# Tuning an antibody Fv against a bacterial ABM domain-containing protein

Target sequence: MFRVIYEWRVPVDKMDEFQKVWRSTTDSIHHTVEGALGSFMLNSIEKPEKVLTIAKWRSRQDWELFWENSNPEKMQKMREIAERISVESFDEIEDRTKS

Starting Fv: VH: QVQLVQSGAEVKKPGASVKVSCKASGYIFYMEVFHWVRQAPGQGLEWMGRILLKNGRTKYAPRLQDRVTMTRDTSTSTVYMELSSLRSEDTAVYYCARSDLLLPRDFYWGQGTTVTVSS VL: DVVMTQSPLSLPVTLGQPASISCKSSQSFLDSDGGSNINWFQQRPGQSPRRLIYEVSRRDSGVPDRFSGSGSGTDFTLKISRVEAEDVGVYYCMQSLNNPWTFGQGTRLEIK

Predicted starting complex, target first:
């Protein structure tokens, strides 16, 4: 599995709006983009403006093709509310969490 | 600090080809995109196309797609733009520029390469 | 191709006064999901271009806050709240949504 972690700075007074826009964006991508397997959101307790969105992809190639095919418009509303600080990609080695 | 260093000025005859290089140094973004933009003397800017450094995939302006080829060498962080069947109207300064698809807040330009096409 | 039309093409401004440059596109960006990919570039005499604004209104790194961008649909604006001597040059808008990416014809800003 391929994972992507997006770090965002979200103004505290825009957090609810950001979550709503993110939910709509994530659902749209998951239903329309090959290999997109969803996302989840974390808000840092220690740094209230810090948010991570963590996407799951079938493969690195699927994620790269998503960006190359000019699908950034699906994430434009999120960027209007918040700033994307960093993006990192990972191969998922092992998941030992309970489901 | 990111720097883009381009190859030197070229003088060419009509019908020839020119190949311009652009070497990047400094911080590496995840989805690096290299653009080529040209500016004829006294004129505005014309986007020619782009290439992704990591995988070499290209998009070309339709008006130029039959004459332009962009390639890259990931080991040296260098991209190339080759323009064939040169005409006098191809006389211009050719700029490379670098961005990232995911972190678009930075956009850097090379110094430009003057290409003169004359008989 | 999407045509980007700038006005004015020549903009003489008194030092310290505001300046405004308009850019109109031949196609609406209102139907895009969440926005417009409108950029503004500055080219000082004898230099490479420099991006000032991306995504309509976001300033690039190191760009002074006297520069601002706004607009939607087909109508976009670059504003300089107080023109300084270093702002002399040509300003270009650019759309980066449709292939090919296209620039406006440029606006020459001069101190009068």
């Amino acid at each position: 599995m391929f994972r992507v972690i997006y770090e965002w700075r979200v103004p505290v007074d825009k957090m609810d709006e950001f979550q709503k826009v993110w939910r709509s964006t994530t659902d749209s991508i998951h239903h329309t983009v090959e290999g997109a397997l969803g996302s989840f959101m974390l808000n840092s307790i220690e740094k209230p403006e810090k948010v991570l969105t963590i996407a799951k992809w079938r493969s690195r190639q699927d994620w790269e093709l998503f960006w190359e095919n000019s699908n950034p418009e699906k994430m434009q509303k999120m960027r209007e509310i918040a700033e994307r600080i960093s993006v990192e990609s990972f191969d998922e080695i092992e998941d030992r969490t309970k489901s | 600090q990111v720097q883009l260093v381009q190859s030197g000025a070229e003088v060419k005859k009509p019908g020839a080809s020119v190949k311009v290089s652009c070497k990047a140094s400094g911080y590496i973004f995840y989805m690096e995109v290299f653009h080529w933009v040209r500016q004829a003397p006294g004129q505005g800017l014309e986007w020619m196309g782009r290439i992704l450094l990591k995988n070499g995939r290209t998009k070309y302006a339709p008006r130029l797609q039959d004459r332009v080829t962009m390639t890259r060498d990931t080991s040296t962080s260098t991209v190339y733009m080759e323009l064939s069947s040169l005409r006098s109207e191809d006389t211009a300064v050719y700029y490379c520029a670098r961005s990232d698809l995911l972190l678009p807040r930075d956009f850097y330009w090379g110094q430009g390469t003057t290409v003169t096409v004359s008989s | 191709d999407v045509v980007m039309t700038q006005s004015p093409l020549s903009l003489p401004v008194t030092l310290g006064q505001p300046a405004s440059i308009s850019c109109k596109s031949s196609q609406s960006f209102l139907d895009s999901d969440g926005g417009s990919n409108i950029n503004w570039f500055q080219q000082r005499p004898g230099q490479s271009p420099r991006r000032l604004i991306y995504e309509v209104s976001r300033r690039d790194s190191g760009v002074p806050d006297r520069f601002s961008g706004s607009g939607s649909g087909t109508d976009f604006t670059l504003k300089i709240s107080r023109v300084e001597a270093e702002d002399v040059g040509v300003y270009y808008c650019m759309q980066s949504l449709n292939n090919p990416w296209t620039f406006g014809q440029g606006t020459r800003l001069e101190i009068k």

The site on this ABM domain-containing protein combines helix and strand. Target Trp63, Trp67 and Val87 form a hydrophobic patch, with acidic Glu64 and Glu68 and basic Arg60, Arg79 and Arg84 nearby.

Binder residues are marked heavy or light and numbered sequentially along each chain; unmarked residues are the target's. All structures and outcomes come from comparing computed models, not from measurement. Each variant is built on, and judged against, the best design so far: the incumbent.

## Light CDR1 and CDR2, heavy CDR1 and CDR2

What does light p.Ser36Thr + light p.Asn37Tyr do, when both original residues only graze Gln76?

Prediction: The ranking hardly moves. The model cannot place this variant reliably, so any new contacts are unknown.

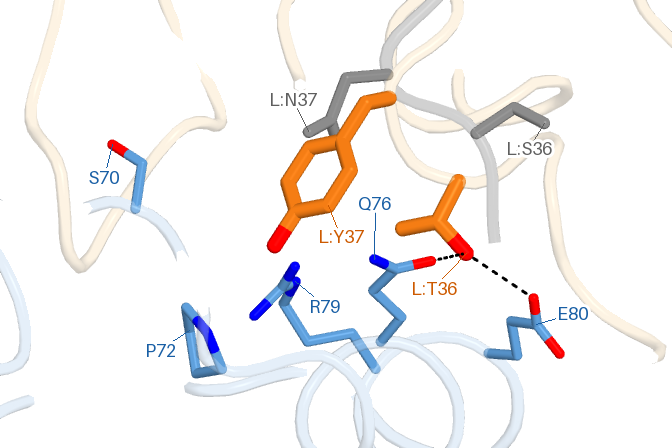
Light p.Ser36Thr + light p.Asn37Tyr near Pro72 and Gln76, with old side chains gray, new ones orange and target residues blue. The close-ups each come from a single predicted structure, whose polar contacts are dashed; the discussion ignores those that don't recur across predictions.

Heavy Tyr30 hydrogen-bonds to Arg60 and rests on Trp63, while heavy Met31 lies against Glu64. How does heavy p.Tyr30Leu + heavy p.Met31Lys fare?

Prediction: It ranks worse, with an uncertain pose. Neither substitution can be singled out.

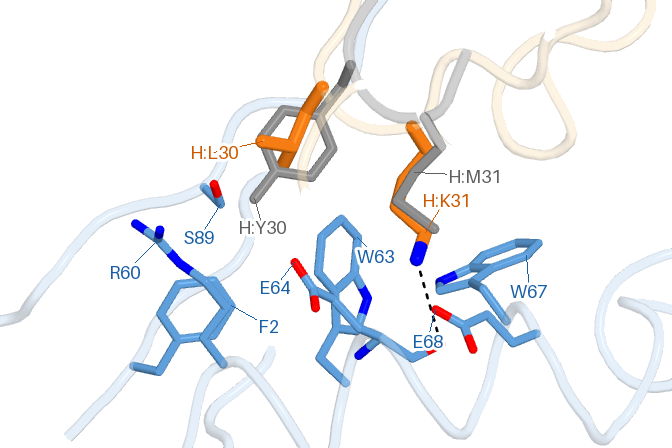
Heavy p.Tyr30Leu + heavy p.Met31Lys beside Arg60, Trp63 and Glu64.

Heavy Lys54 sits near the similarly charged Arg60, and light Arg58 hydrogen-bonds to the Arg79 backbone. What follows from heavy p.Lys54Asn + light p.Arg58Asp?

Prediction: The variant roughly ties the incumbent. In a shifted pose, heavy Asn54 makes no lasting contact and light Asp58 approaches Glu80, perhaps trading one repulsion for another.

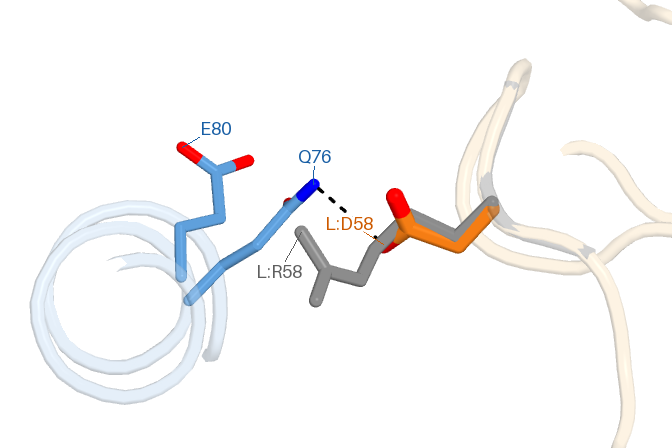
Light p.Arg58Asp near Gln76 and Glu80, with the old binder superimposed on the new pose.

What if heavy p.Tyr30Thr alone replaces the side chain touching Arg60 and Trp63?

Prediction: It scores about level. Threonine only brushes Trp63 and heavy Leu101 leaves Trp67, but heavy Met31 now meets Trp63, which may compensate.

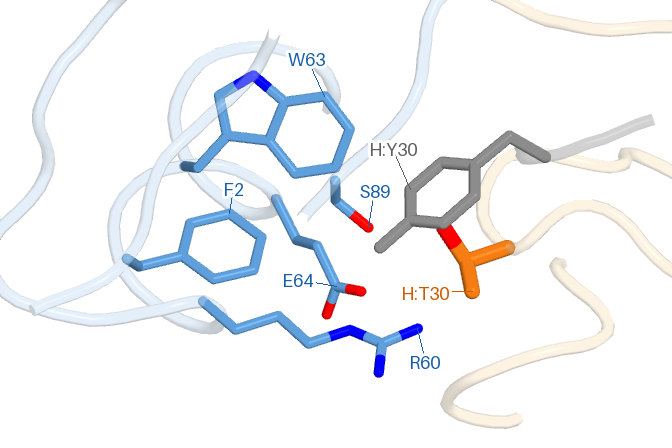
Heavy p.Tyr30Thr beside Arg60 and Trp63.

How about heavy p.Tyr30Trp + light p.Arg58Leu, which enlarges that ring and removes the arginine bonded to the Arg79 backbone?

Prediction: The rank is essentially unchanged, and the starting design remains the incumbent. No dependable pose explains why.

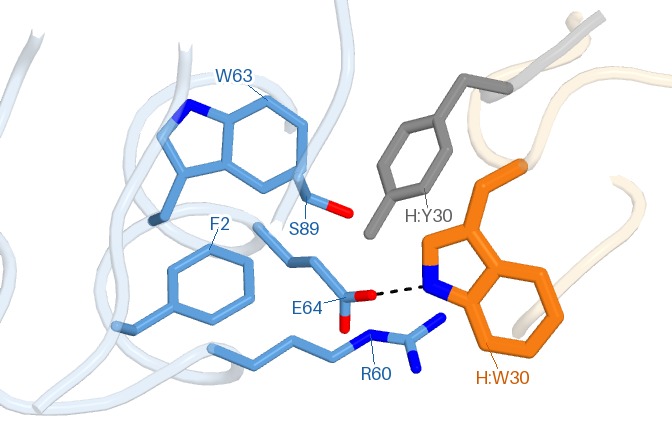
Heavy p.Tyr30Trp near Arg60, Trp63 and Glu64.

## Heavy CDR2 and the acidic helix face

Heavy Leu52 leans on Glu68, and heavy Asn55 hydrogen-bonds to it. What comes of heavy p.Leu52Phe + heavy p.Asn55Ser?

Prediction: The pair ranks better and is carried forward. Both Glu68 contacts persist, while heavy Met31 gains Trp63 and heavy Arg57 gains Leu65. A broader ring with a shorter hydrogen-bond donor may seat the loop more closely.

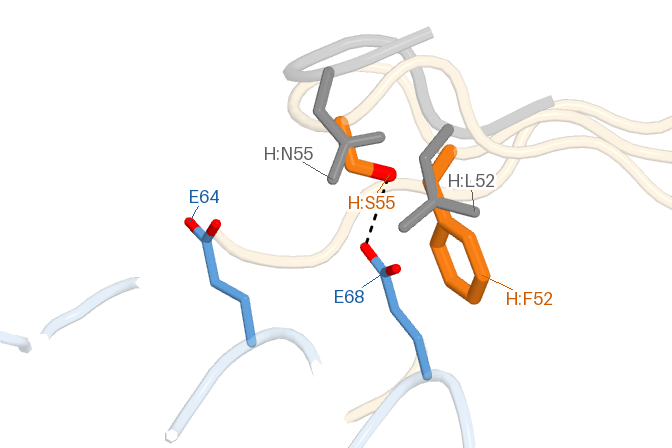
Heavy p.Leu52Phe + heavy p.Asn55Ser beside Glu64 and Glu68.

Heavy Arg57 lies along Leu65 and forms a salt bridge with Glu68; light Asp33 skims Lys77. What does heavy p.Arg57Tyr + light p.Asp33Glu do?

Prediction: It is expected to reduce affinity. The pose is unresolved, but tyrosine cannot supply the bridge's positive charge, a plausible cost.

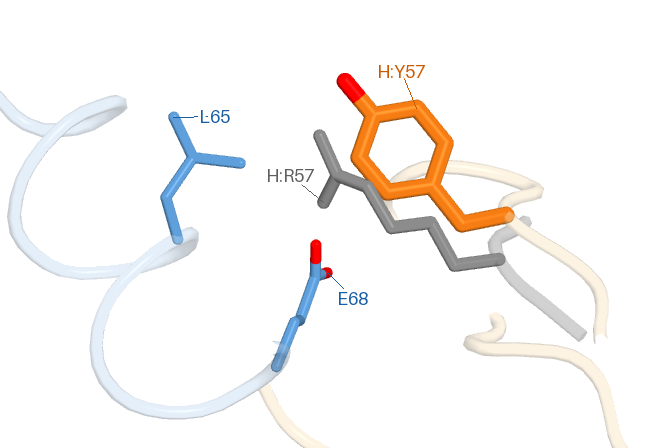
Heavy p.Arg57Tyr beside Leu65 and Glu68.

Heavy Leu102 nestles among Trp63, Trp67 and Val87, its backbone hydrogen-bonded to Arg84. What if it changes along with the bridging arginine, in heavy p.Arg57Ser + heavy p.Leu102Tyr?

Prediction: This variant scores far below the incumbent and has no trustworthy pose. Serine gives up the charge and tyrosine may crowd the patch, though their effects cannot be separated.

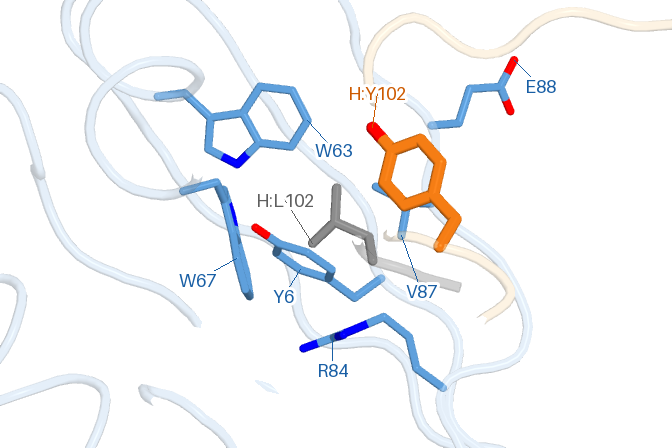
Heavy p.Leu102Tyr among Trp63, Trp67 and Val87, with the variant superimposed on the earlier pose.

Heavy Phe52 rests on Glu68, and heavy Arg105 forms a salt bridge with Glu83. Where does heavy p.Phe52Lys + heavy p.Arg105Gly rank?

Prediction: It ranks worse, and its placement is uncertain. Lysine could complement Glu68, but losing a ring and a salt bridge may outweigh that attraction.

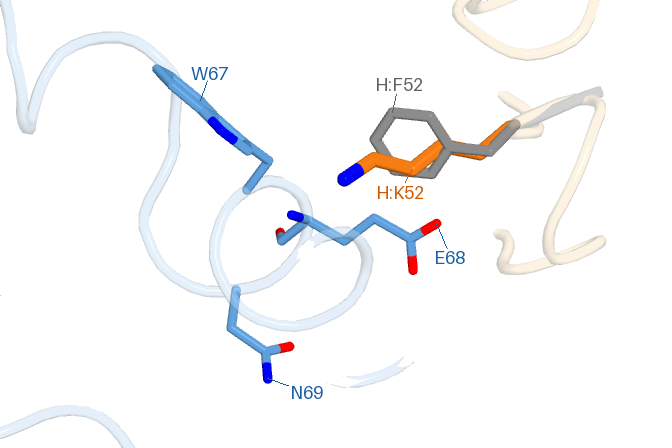
Heavy p.Phe52Lys near Trp67 and Glu68, with the variant superimposed on the earlier pose.

## The CDR3 loops and their surroundings

Heavy Leu103 contacts Arg84, Ser86 and Val87, whereas light Asn98 has no consistent target partner. What results from heavy p.Leu103Tyr + light p.Asn98Lys?

Prediction: The pair is expected to enhance affinity and joins the incumbent. The tyrosine lies on Ser86 and hydrogen-bonds to the Val87 backbone, a bond leucine's side chain cannot make. That may help, although light Asn37 also gains a bond to Asn71, and the lysine, without steady contact here, could act indirectly.

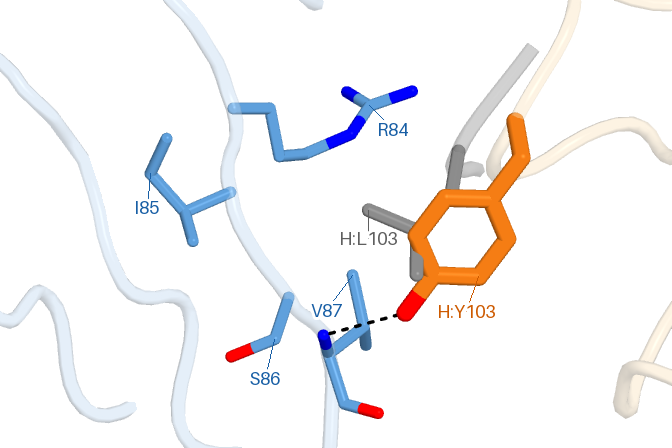
Heavy p.Leu103Tyr along Arg84, Ser86 and Val87.

Heavy Val33 makes no sustained target contact. Does heavy p.Val33Ala matter?

Prediction: It scores below the incumbent. Alanine also stays clear of the target, and light Arg58 gains packing against Arg79, so the contacts do not explain the decline. Valine may support the loops from within.

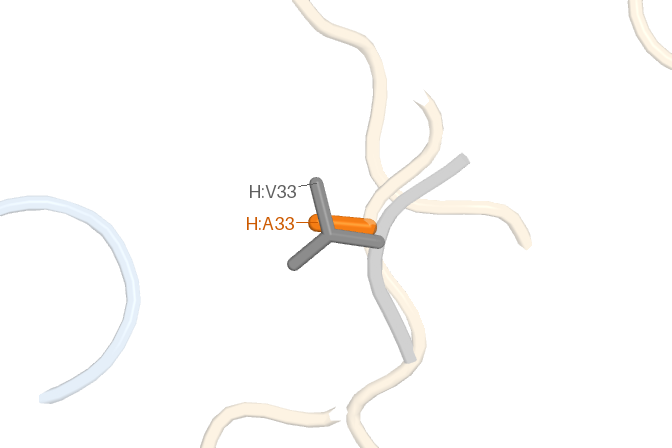
Heavy p.Val33Ala, with no target residue close enough to draw.

What about heavy p.Asp100Ser + light p.Pro100Leu, where neither original residue consistently touches the target?

Prediction: This variant ranks better and becomes the incumbent. Neither new residue engages the target. Heavy Tyr103 gains packing against Val87, while light Leu97 loses its hold on Asn71 and heavy Arg57 its packing against Glu68. An effect on loop shape is possible, but the contacts give no clear reason.

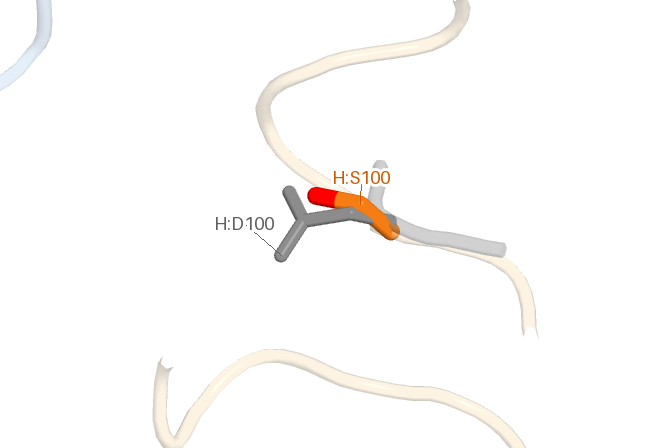
Heavy p.Asp100Ser, with no target residue within drawing range.

Light Leu97 now just grazes Asn71 and Pro72. How does light p.Leu97His compare?

Prediction: It ranks worse. Histidine hydrogen-bonds to Asn71 and Glu73, and light Lys98 gains contact with Asn71, so the contacts leave the result unexplained. New polar bonds may not repay the cost of displacing water.

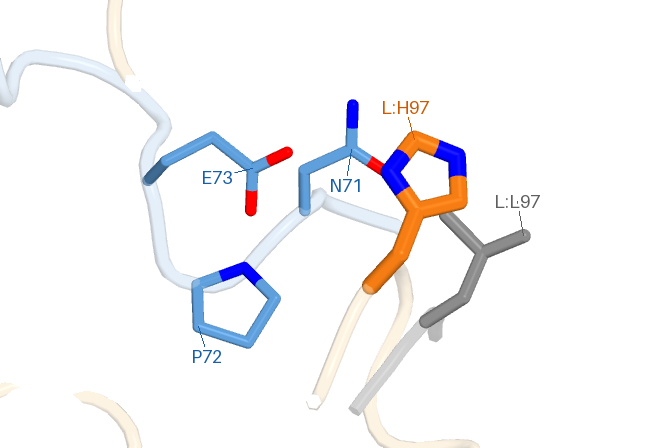
Light p.Leu97His beside Asn71, Pro72 and Glu73.

## Across the helix, rim and strand

Heavy Lys54 still lies near positively charged Arg60. What does heavy p.Lys54His do?

Prediction: It scores above the incumbent and is kept. Histidine fits against Glu64 and Glu68 and hydrogen-bonds to the latter. Heavy Arg57 adds a salt bridge to Glu64, and heavy Tyr30 and heavy Met31 settle onto Trp63. A largely neutral ring probably relieves repulsion while making contacts that the earlier asparagine did not.

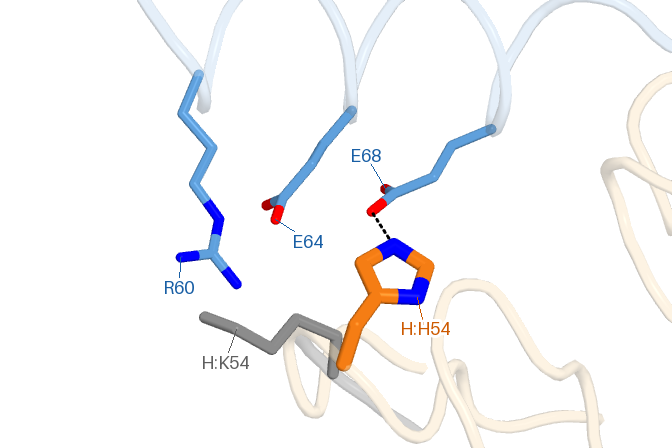
Heavy p.Lys54His among Arg60, Glu64 and Glu68.

Heavy Leu102 occupies the hydrophobic patch, while light Asn37 bonds to Asn71 and touches Pro72. What happens with heavy p.Leu102Gly + light p.Asn37His?

Prediction: A large reduction in affinity is expected. The pose shifts: glycine bonds backbone to backbone with Val87, histidine bonds to Gln76, and heavy Arg57 loses Glu64 and Leu65. Taking leucine away from the tryptophans is a likely cause, though it is not isolated.

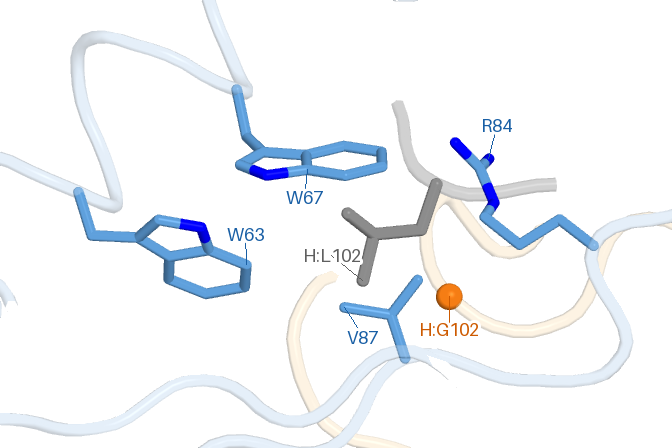
Heavy p.Leu102Gly among Trp63, Trp67, Arg84 and Val87.

Light Ser32 only brushes Pro72. What is the effect of light p.Ser32Gly?

Prediction: The variant ranks worse. Glycine has no stable target contact, and light Ser96 and light Lys98 lose hydrogen bonds to Asn71. Added flexibility may unsettle the neighboring light loops.

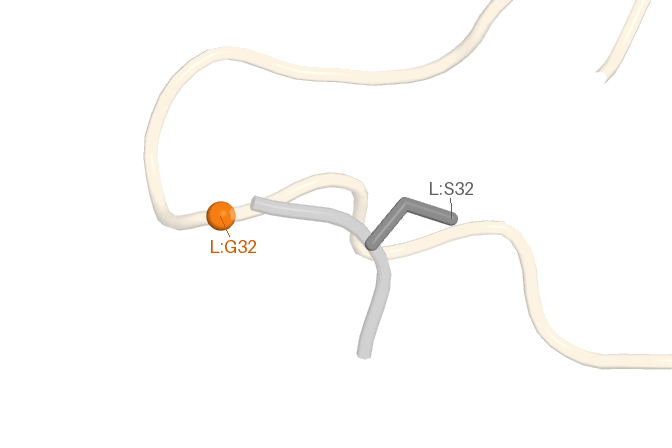
Light p.Ser32Gly, with the old binder superimposed on the new pose and no target residue near enough to draw.

Heavy Phe52 meets Glu68, and heavy Tyr103 lies on Ser86 and Val87, bonding to the latter's backbone. How does heavy p.Phe52Leu + heavy p.Tyr103Ile fare?

Prediction: It scores far below the incumbent. Leucine keeps Glu68 and isoleucine keeps Ser86, but the Val87 bond disappears. In the shifted pose, heavy Ser55 loses its bond to Glu68 and heavy Arg57 its bridge to Glu64. One or both rings may help hold the binder's orientation.

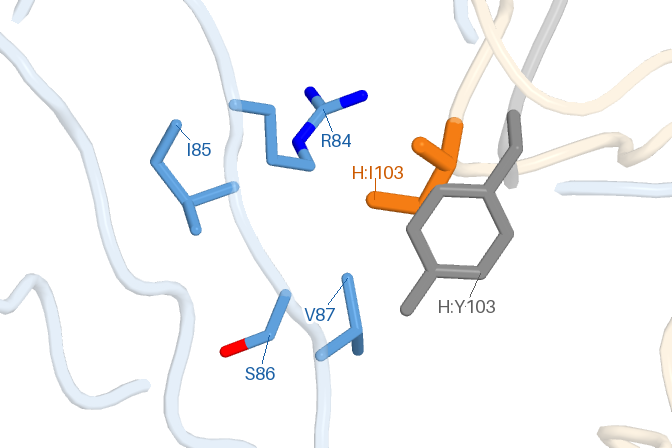
Heavy p.Tyr103Ile along Arg84, Ser86 and Val87.

## The whole interface

The overall best design carries heavy p.Leu52Phe + p.Lys54His + p.Asn55Ser + p.Asp100Ser + p.Leu103Tyr and light p.Asn98Lys + p.Pro100Leu. It ranks far better than the start, with a confidently modelled interface.

Final Fv: VH: QVQLVQSGAEVKKPGASVKVSCKASGYIFYMEVFHWVRQAPGQGLEWMGRIFLHSGRTKYAPRLQDRVTMTRDTSTSTVYMELSSLRSEDTAVYYCARSSLLYPRDFYWGQGTTVTVSS VL: DVVMTQSPLSLPVTLGQPASISCKSSQSFLDSDGGSNINWFQQRPGQSPRRLIYEVSRRDSGVPDRFSGSGSGTDFTLKISRVEAEDVGVYYCMQSLKNLWTFGQGTRLEIK

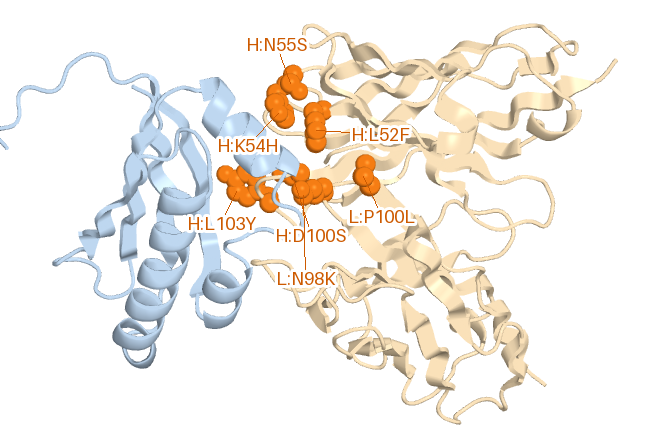
The final complex, with the target pale blue, the binder pale orange and side chains that differ from the start as orange spheres.

The predictions favor an aliphatic side chain, heavy Leu102, against Trp63, Trp67 and Val87, beside a hydrogen-bonding aromatic, heavy Tyr103, on the strand. Facing Glu64 and Glu68, they favor rings at heavy 52 and 54, a small hydrogen-bond donor at heavy 55 and positive charge at heavy 57. Several of these preferences rest on paired substitutions.

In the final model, light Asn37, light Ser96 and the light Lys98 backbone hydrogen-bond to Asn71, while light Asp33 and light Glu55 pair with Lys74 and Arg79, respectively. Heavy 30 and light 58 appear more tolerant, at least in the starting design.

The predictions argue against removing heavy Arg57, putting glycine or tyrosine at heavy 102, or trimming heavy Val33 and light Ser32 because they seem idle. They also caution against judging by hydrogen bonds alone: histidine at light 97 adds them and still ranks worse.